# Reading the Interface Between a Minibinder and a YlxP-like Protein

The target is a YlxP-like protein from Planctomycetota, possibly one domain of a longer chain. Its binding site lies mostly on β-strands, where leucine, valine and alanine side chains sit alongside polar residues and several glutamates.

Target sequence: MATTLGLLHLEFRIAGASSLKDKRRSVKSFKDRLAARRNVSVAEVEAQDDHRRAVVAVAMVGSDRRYVEGALQQIVNEAVAYRDMVLVEHELEWL

Starting binder, 68 residues: PRRRWAKGEDGDPSPEEVRILREAFLRHARAELAANGKIPLFPGEDAVQAYREALFDDFMREVRARMR

Structure prediction before any mutation:
Amino acid sequence: MATTLGLLHLEFRIAGASSLKDKRRSVKSFKDRLAARRNVSVAEVEAQDDHRRAVVAVAMVGSDRRYVEGALQQIVNEAVAYRDMVLVEHELEWL
Amino acid sequence: PRRRWAKGEDGDPSPEEVRILREAFLRHARAELAANGKIPLFPGEDAVQAYREALFDDFMREVRARMR
């Protein structure tokens, strides 16, 4: 069984957030949008104690590398366009 | 290429990364069962879950070996 697993990390800065509550709202909105539109699993994986920064991981598993890559690249584009947080770095890893 | 949050040098994904990898993997394994008929044909949902989790354990063993 050919299995392709993509793990995408998105690092954001949240300059306008003055509390963890504000940050969590922005991160949750982004995660919920992805989960609603894509067959992915999403979590905040780093910087949970820092209201100015978030690292969100997105996992997708599939049998078609091209499809998984395209879907994760579209998610990067969505992250770039997301207004509540500024994407400062991203990395796609194949496991 | 730097991956400070991916922790490849530590050999293991973080607990949160393992959780979402498991979720995505188990979802994919269920879809493979439905599409291909390659997966054992046993009726109980507990047995299907056990098979999918065994596949995930094998997968994570390979991932950890590659990350070392």

The binder's first helix lies across the strands, with Ile20, Leu21 and Ala24 against largely nonpolar surface. Its second helix meets target Leu5 and Leu95, and Arg3 in its N-terminal loop pairs with target Glu91.

All structures and binding outcomes here are computed predictions, not measurements. Each variant is built on and compared with the current lead, initially the starting binder.

## The N-terminal loop and the first helix

Is the K7A/A35R variant expected to bind more tightly than the starting binder?

Prediction: No, about as tightly. Neither loop position 7 nor helix position 35 holds a steady contact with the target, before or after. Binder Ala6 gains a contact with target Val45 to little effect, and the mutations are set aside.

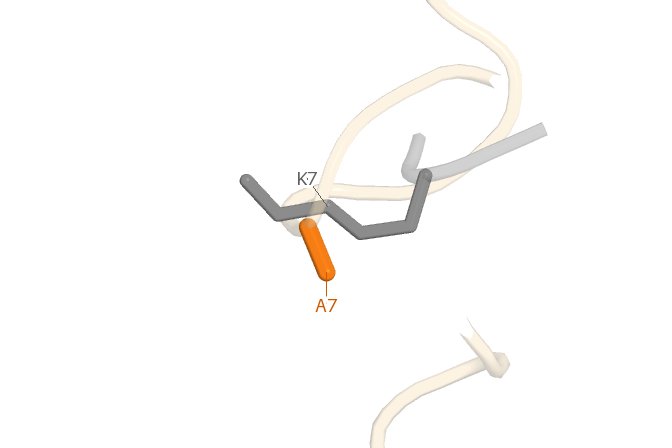
K7A, with the old binder overlaid on the new pose, the old side chain gray and the new orange; target residues, blue in close-ups, are too distant to appear here. Here and below, any dashes link polar atoms that lie close in one sampled model; some don't hold up in repeat predictions, and the text doesn't count them.

Would R19E/I20N/E23D/K38A hurt how this binder sticks to the target?

Prediction: Yes, it's predicted to hurt, and the variant cannot be placed reliably. In the lead, binder Ile20 rests on target residues 41–43 and 57–59, while Glu23 hydrogen-bonds to target Ser41. Burying a polar asparagine in that mostly nonpolar patch is a plausible cost, though four simultaneous mutations leave the cause open.

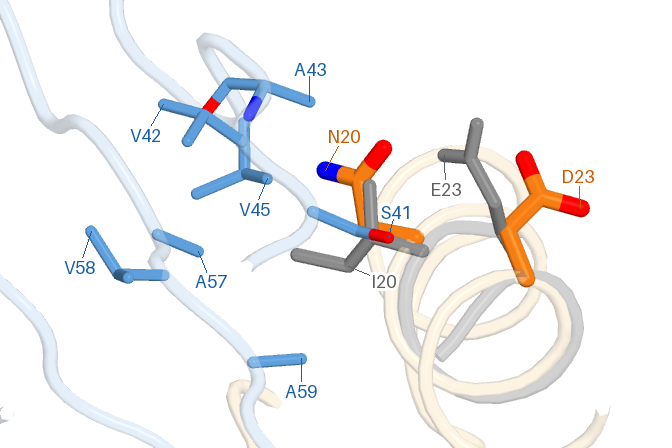
I20N and E23D, overlaid on the earlier pose, near target Ser41, Ala43, Ala57 and Ala59.

How would you describe the impact of P13F on binding?

Prediction: Positive, most likely. The binder's loop proline has no steady partner, whereas phenylalanine reaches target Leu7 and Leu95, probably burying more hydrophobic surface. Binder Leu21 also gains contact with target Leu7, and binder Trp5 with target Glu91. This variant becomes the current lead.

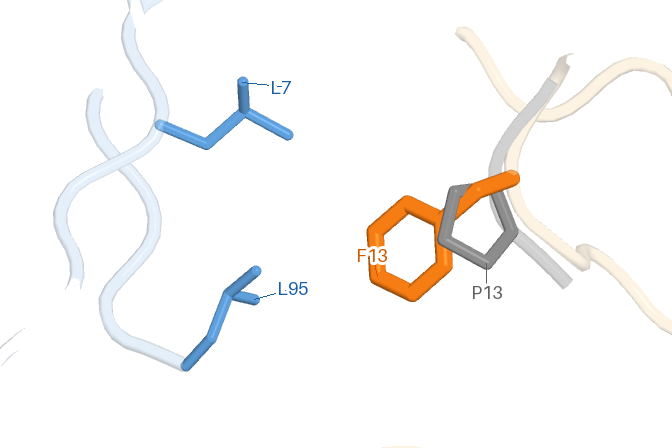
P13F beside target Leu7 and Leu95.

Is it true that A24L would leave binding unaffected?

Prediction: No, modelled binding would drop. Binder Ala24 sits against target Ala59, close enough to the strands for a backbone hydrogen bond with target Ser41. Leucine yields no dependable pose, suggesting that this part of the helix has little room for a larger side chain.

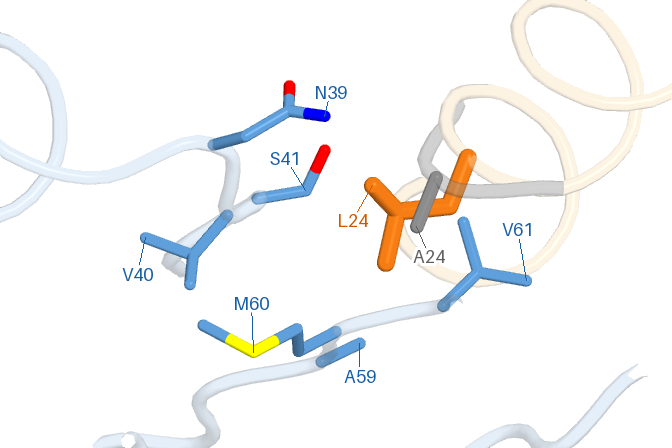
A24L among target Asn39, Ser41, Ala59 and Val61.

Should the W5F/K7P/L21M/A54R variant bind more tightly than the current lead?

Prediction: No, far less tightly, with no well-defined complex. In the lead, binder Trp5 lies against target His9, Val55 and Glu91, binder Lys7 now pairs with target Glu46, and binder Leu21 nestles among target Leu5, Leu7 and Leu95. All of these are disturbed together, so no single mutation can be blamed.

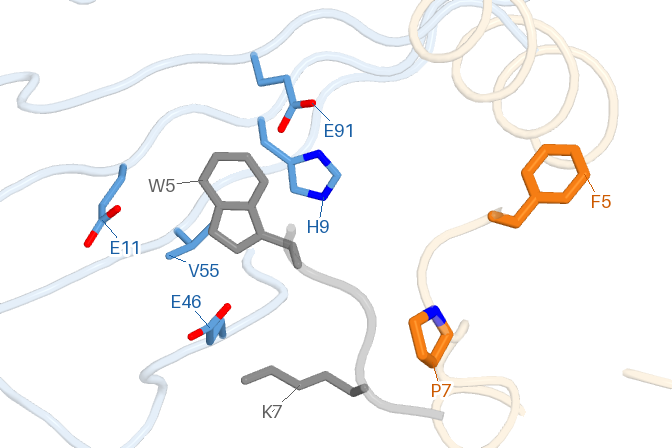
W5F and K7P, overlaid on the earlier pose, near target His9, Glu46, Val55 and Glu91.

## The target's glutamates and neighboring leucines

Would R4K hurt the binder's hold on the target?

Prediction: No, likely no real effect. Binder Arg4 forms salt bridges with target Glu11 and Glu89. Lysine keeps the bridge to Glu89, which binder Trp5 now also touches, so either positive side chain appears to serve. The lead keeps arginine.

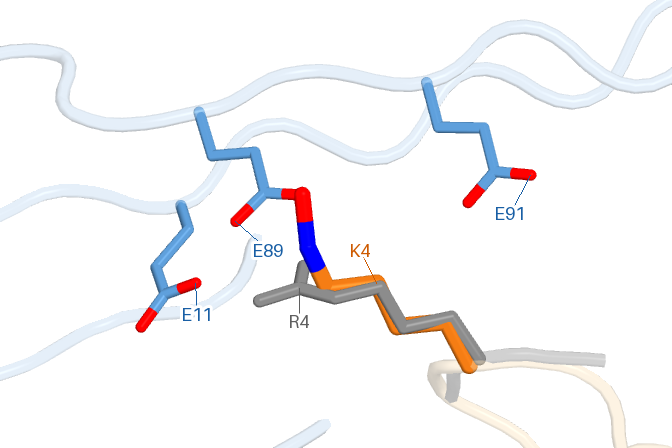
R4K beside target Glu11, Glu89 and Glu91.

What impact would R3K/F25V have on binding?

Prediction: Strongly negative, most likely. In the lead, binder Arg3 lies along target Glu93 in a salt bridge, while binder Phe25 only grazes target Thr3 and Val61. The variant has no reliable pose. Lysine's shorter reach could matter, as could valine's poorer fit to a helix, but the two are not separated here.

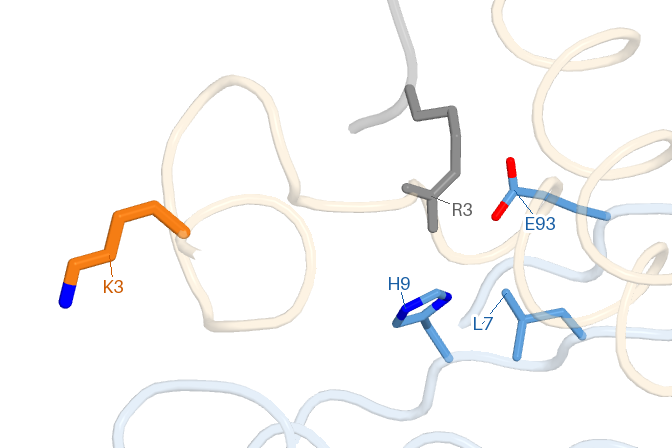
R3K, overlaid on the earlier pose, near target Leu7, His9 and Glu93.

Is it true that F59P would make no difference to binding?

Prediction: No, computed binding would drop sharply. Phe59, in the binder's second helix, covers target Leu5 and Leu95. Proline removes the aromatic ring and lacks the backbone amide hydrogen a helix relies on, so lost packing and a distorted fold could both explain why no convincing complex emerges.

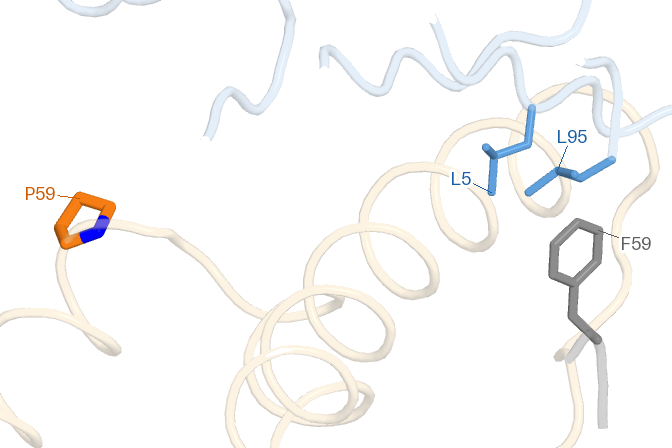
F59P, overlaid on the earlier pose, near target Leu5 and Leu95.

Is the W5N variant predicted to bind more tightly than the current lead?

Prediction: No, just about as tightly. Asparagine gives up the tryptophan's contacts with target His9, Val55 and Glu91, and binder Arg4 loses its bridge to target Glu11. The contacts do not explain why this costs so little. The lead retains Trp5.

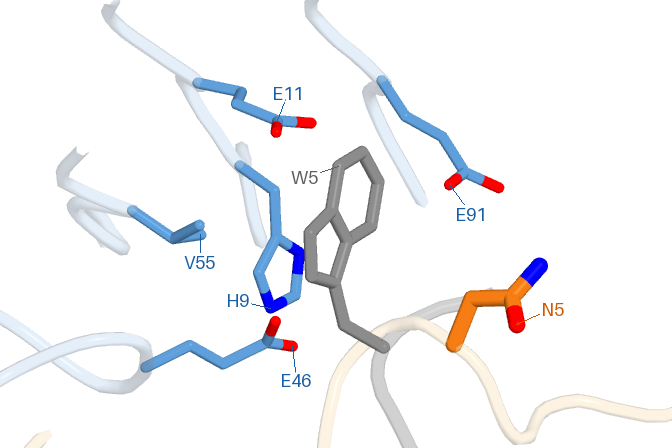
W5N with target His9, Glu11, Val55 and Glu91.

Would R4K/W5Y/E9P/H28F hurt how the binder sticks?

Prediction: No, it should help, actually. Binder Tyr5 keeps a ring against target His9 and Val55 and adds a hydrogen bond to target Glu11. On the first helix, Phe28 retains histidine's contacts with target Val61, Gly62 and Ser63 and extends to target Thr3. Binder Ala6 gains packing against target Val45 and a backbone hydrogen bond with target Glu46.

Binder Lys4 still pairs with target Glu89, and binder Pro9 has no steady partner. Since R4K alone changes little, the new rings are plausible contributors, though neither is isolated. All four mutations enter the current lead.

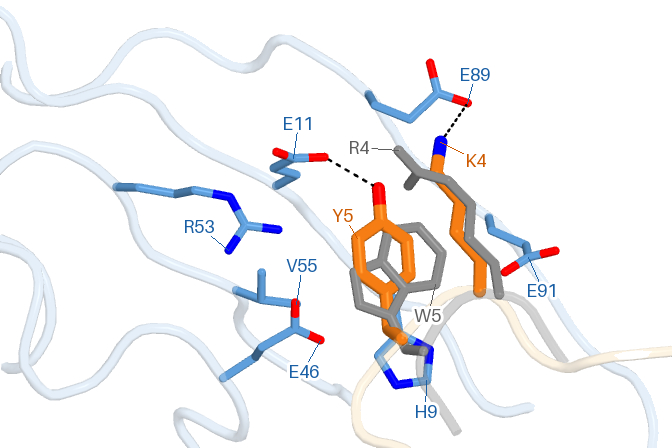
W5Y and R4K near target His9, Glu11, Val55 and Glu89.

## The face of the sheet

How would you describe the effect of L21Y on binding?

Prediction: Very negative, most likely. Binder Leu21 fits against target Leu5 and Leu95, and with tyrosine the binder's placement becomes uncertain. A bulky, rigid ring tipped with a hydroxyl probably suits this close aliphatic packing poorly.

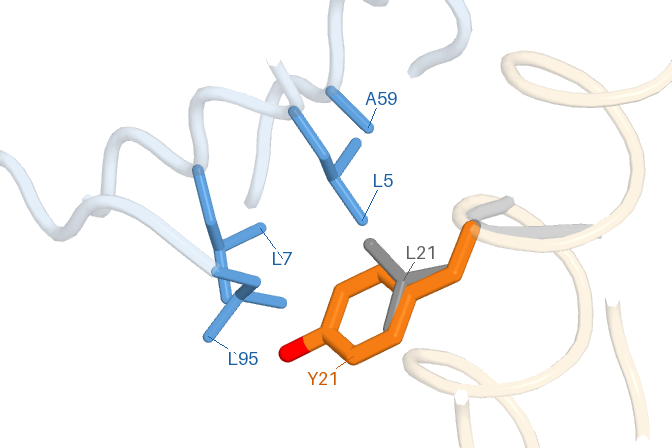
L21Y among target Leu5, Leu7, Ala59 and Leu95.

Is it true that Y5L would leave binding as it is?

Prediction: No, binding is expected to drop. Binder residue 5 leaves target His9, Glu11 and Val55 for target Leu95 and a backbone hydrogen bond with Glu93. The salt bridges of binder Arg3 and Lys4 disappear, as does the packing of Ala6 on target Val45. Because an earlier lead tolerates asparagine here, this wider loop rearrangement is a likelier cause than loss of the ring alone.

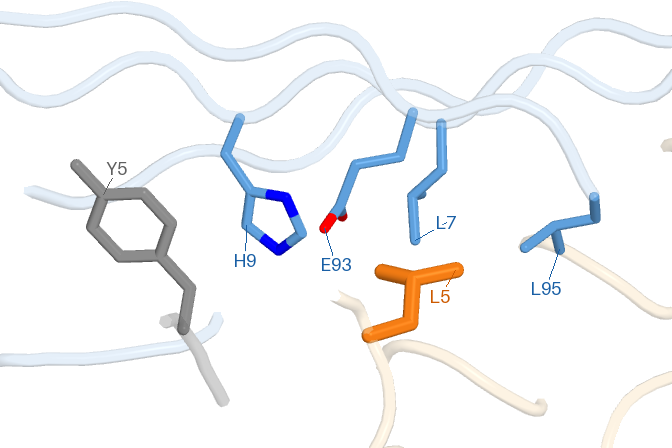
Y5L, with the old binder overlaid on the new pose, near target Leu7, His9, Glu93 and Leu95.

Should the I20Y variant bind more tightly than the current lead?

Prediction: No, much less tightly. Binder Ile20 fits over target residues 41–43 and 57–59. Tyrosine keeps only part of that footprint and reaches toward target Leu7 and Val45. The pose shifts, and binder Tyr5, Ala6 and Phe13 lose packing against target Glu11, Val45 and Leu7, respectively. The ring appears too large for this spot.

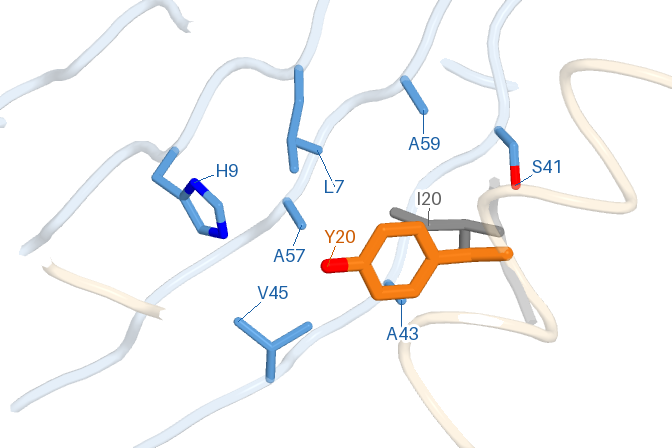
I20Y among target Leu7, Ser41, Ala43, Val45 and Ala57.

Would Y5W/L21I weaken the binder's grip?

Prediction: Yes, it's predicted to hurt badly, leaving no trustworthy pose. Tryptophan replaces the tyrosine that hydrogen-bonds to target Glu11, and isoleucine reshapes the side chain facing target Leu5 and Leu95. Earlier leads accommodate Trp5, which casts suspicion on isoleucine's branching near the backbone, but L21I is not tested alone.

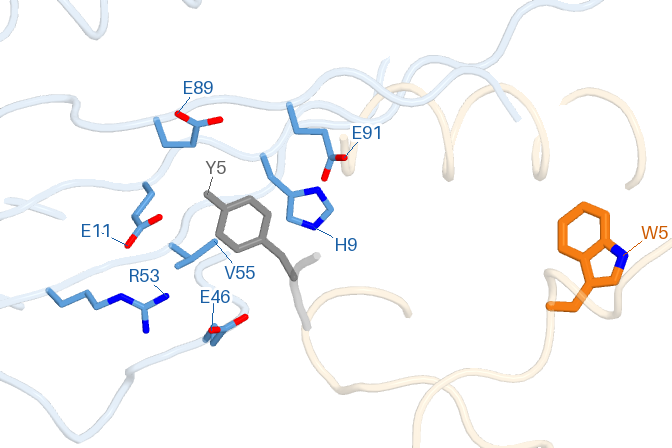
Y5W, overlaid on the earlier pose, near target His9, Glu11, Val55 and Glu91.

## The rim of the site

What would be the impact of D10N/E16P on binding?

Prediction: Strongly positive, most likely. Binder Glu16 only skims target Ala43, Glu44 and Val45, whereas proline settles against Val45. Binder Arg27 gains a hydrogen bond to the backbone of target Val40, while loop position 10 has no steady contact either way.

Proline may steady the start of the first helix, and removing two negative charges may ease repulsion from this glutamate-rich site. The credit cannot be divided, and both mutations join the current lead.

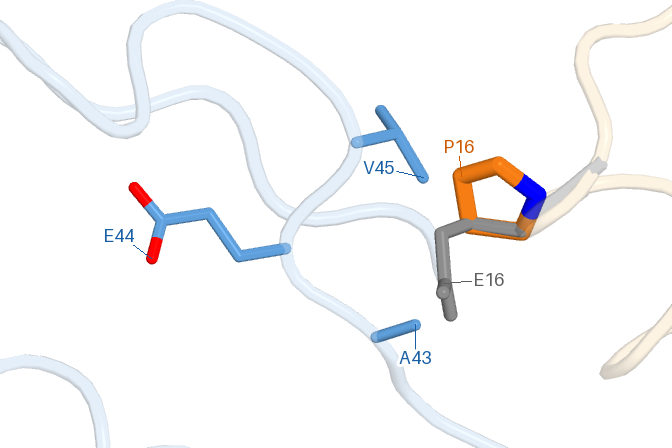
E16P beside target Ala43, Glu44 and Val45.

Is it true that G8L would leave binding unaffected?

Prediction: Yes, it should be essentially unaffected. Neither glycine nor leucine at this loop position engages the target steadily, so the added hydrophobic group seems to have nothing to cover. Binder Tyr5 picks up a contact with target Glu91, but the mutation is not kept.

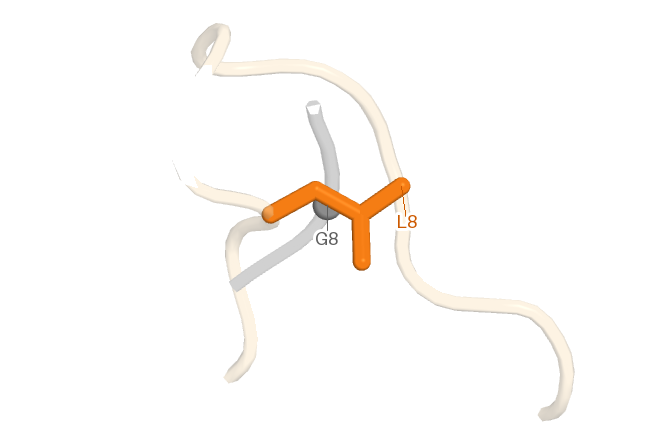
G8L, with no target residue near enough to be drawn.

Is the R3L variant expected to bind more tightly than the current lead?

Prediction: No, far less tightly. Leucine still touches target Glu93 but cannot replace the salt bridge from binder Arg3. This single mutation suggests that the charged interaction matters much more here than contact alone.

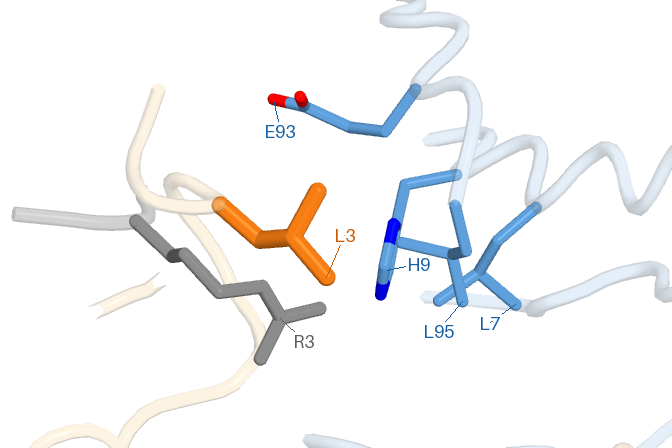
R3L near target Leu7, His9, Glu93 and Leu95.

Would A24R/R27F hurt how the binder sticks to the target?

Prediction: Yes, it's predicted to hurt severely, and no clear binding arrangement remains. Arginine brings bulk and charge to the spot where binder Ala24 meets target Ala59. Phenylalanine cannot reproduce the hydrogen bonds from binder Arg27 to target Asn39, Ser41 and the Val40 backbone. Crowding would agree with A24L, though either mutation could be responsible.

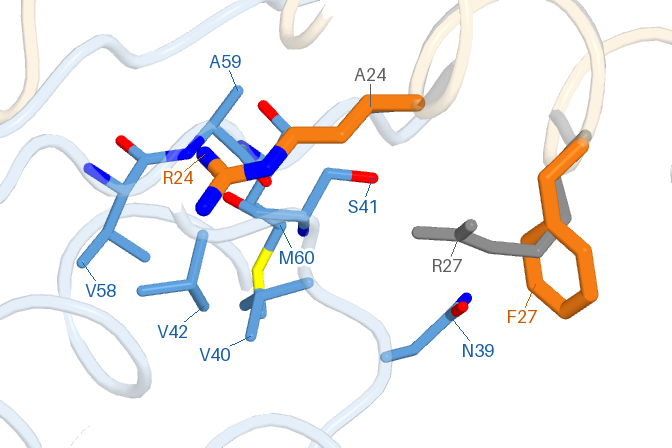
A24R and R27F, overlaid on the earlier pose, near target Asn39, Val40, Ser41 and Ala59.

How would you describe the impact of F25D on binding?

Prediction: Strongly negative, most likely, with no reliable pose. Binder Phe25 merely brushes target Thr3 and Val61, so direct contacts do not explain the size of the loss. The ring may support the binder's own fold, which would also fit the outcome of R3K/F25V.

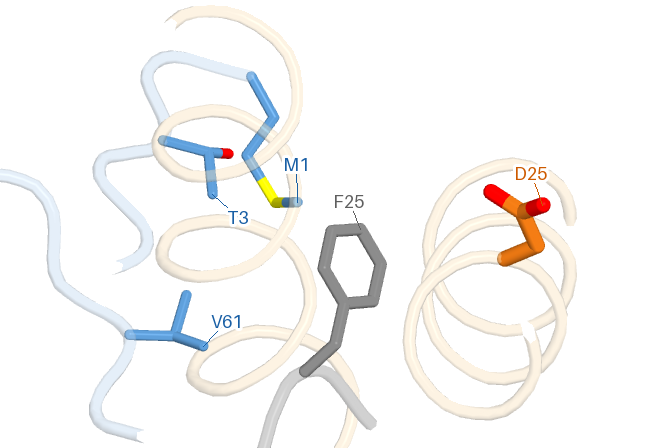
F25D, overlaid on the earlier pose, near target Met1, Thr3 and Val61.

## The whole interface

The best design carries R4K/W5Y/E9P/D10N/P13F/E16P/H28F. Its interface is modelled with confidence, and it is predicted to bind far better than the starting binder.

Final sequence: PRRKYAKGPNGDFSPPEVRILREAFLRFARAELAANGKIPLFPGEDAVQAYREALFDDFMREVRARMR

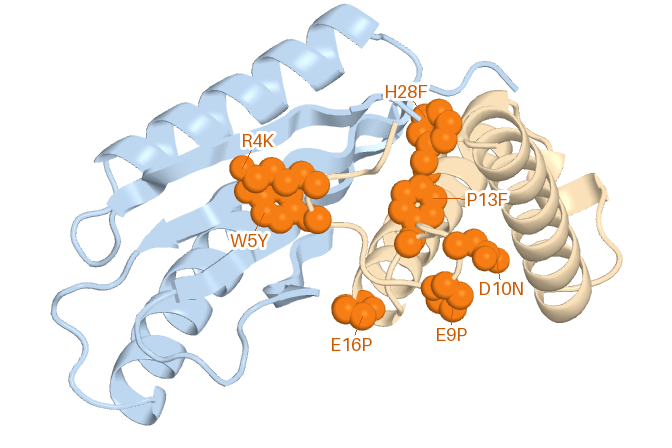
The final complex, with the target pale blue, the binder pale orange and side chains that differ from the start as orange spheres.

The predictions favor a closely fitted nonpolar core: binder Ile20 over target residues 41–43 and 57–59, Leu21 among the target's leucines, and a small Ala24 against target Ala59. Binder Phe13 and Phe59 extend that core around target Leu95, while Phe25 seems worth preserving despite its light contact.

Around the core, they favor matched polar partners: binder Arg3 with target Glu93, arginine or lysine at position 4 with target Glu89, and Arg27 with target residues 39–41. Binder Tyr5, Pro16 and Phe28 also make contacts in improved designs, although their support comes from combined mutations.

The predictions argue against larger side chains at binder positions 20, 21 and 24, leucine at 3 or 5, aspartate at 25 and proline at 59. Less certainly, they disfavor a polar residue at 20 or a reshaped one at 21. Added hydrophobic bulk is expected to help where it has both room and a nonpolar partner on the target.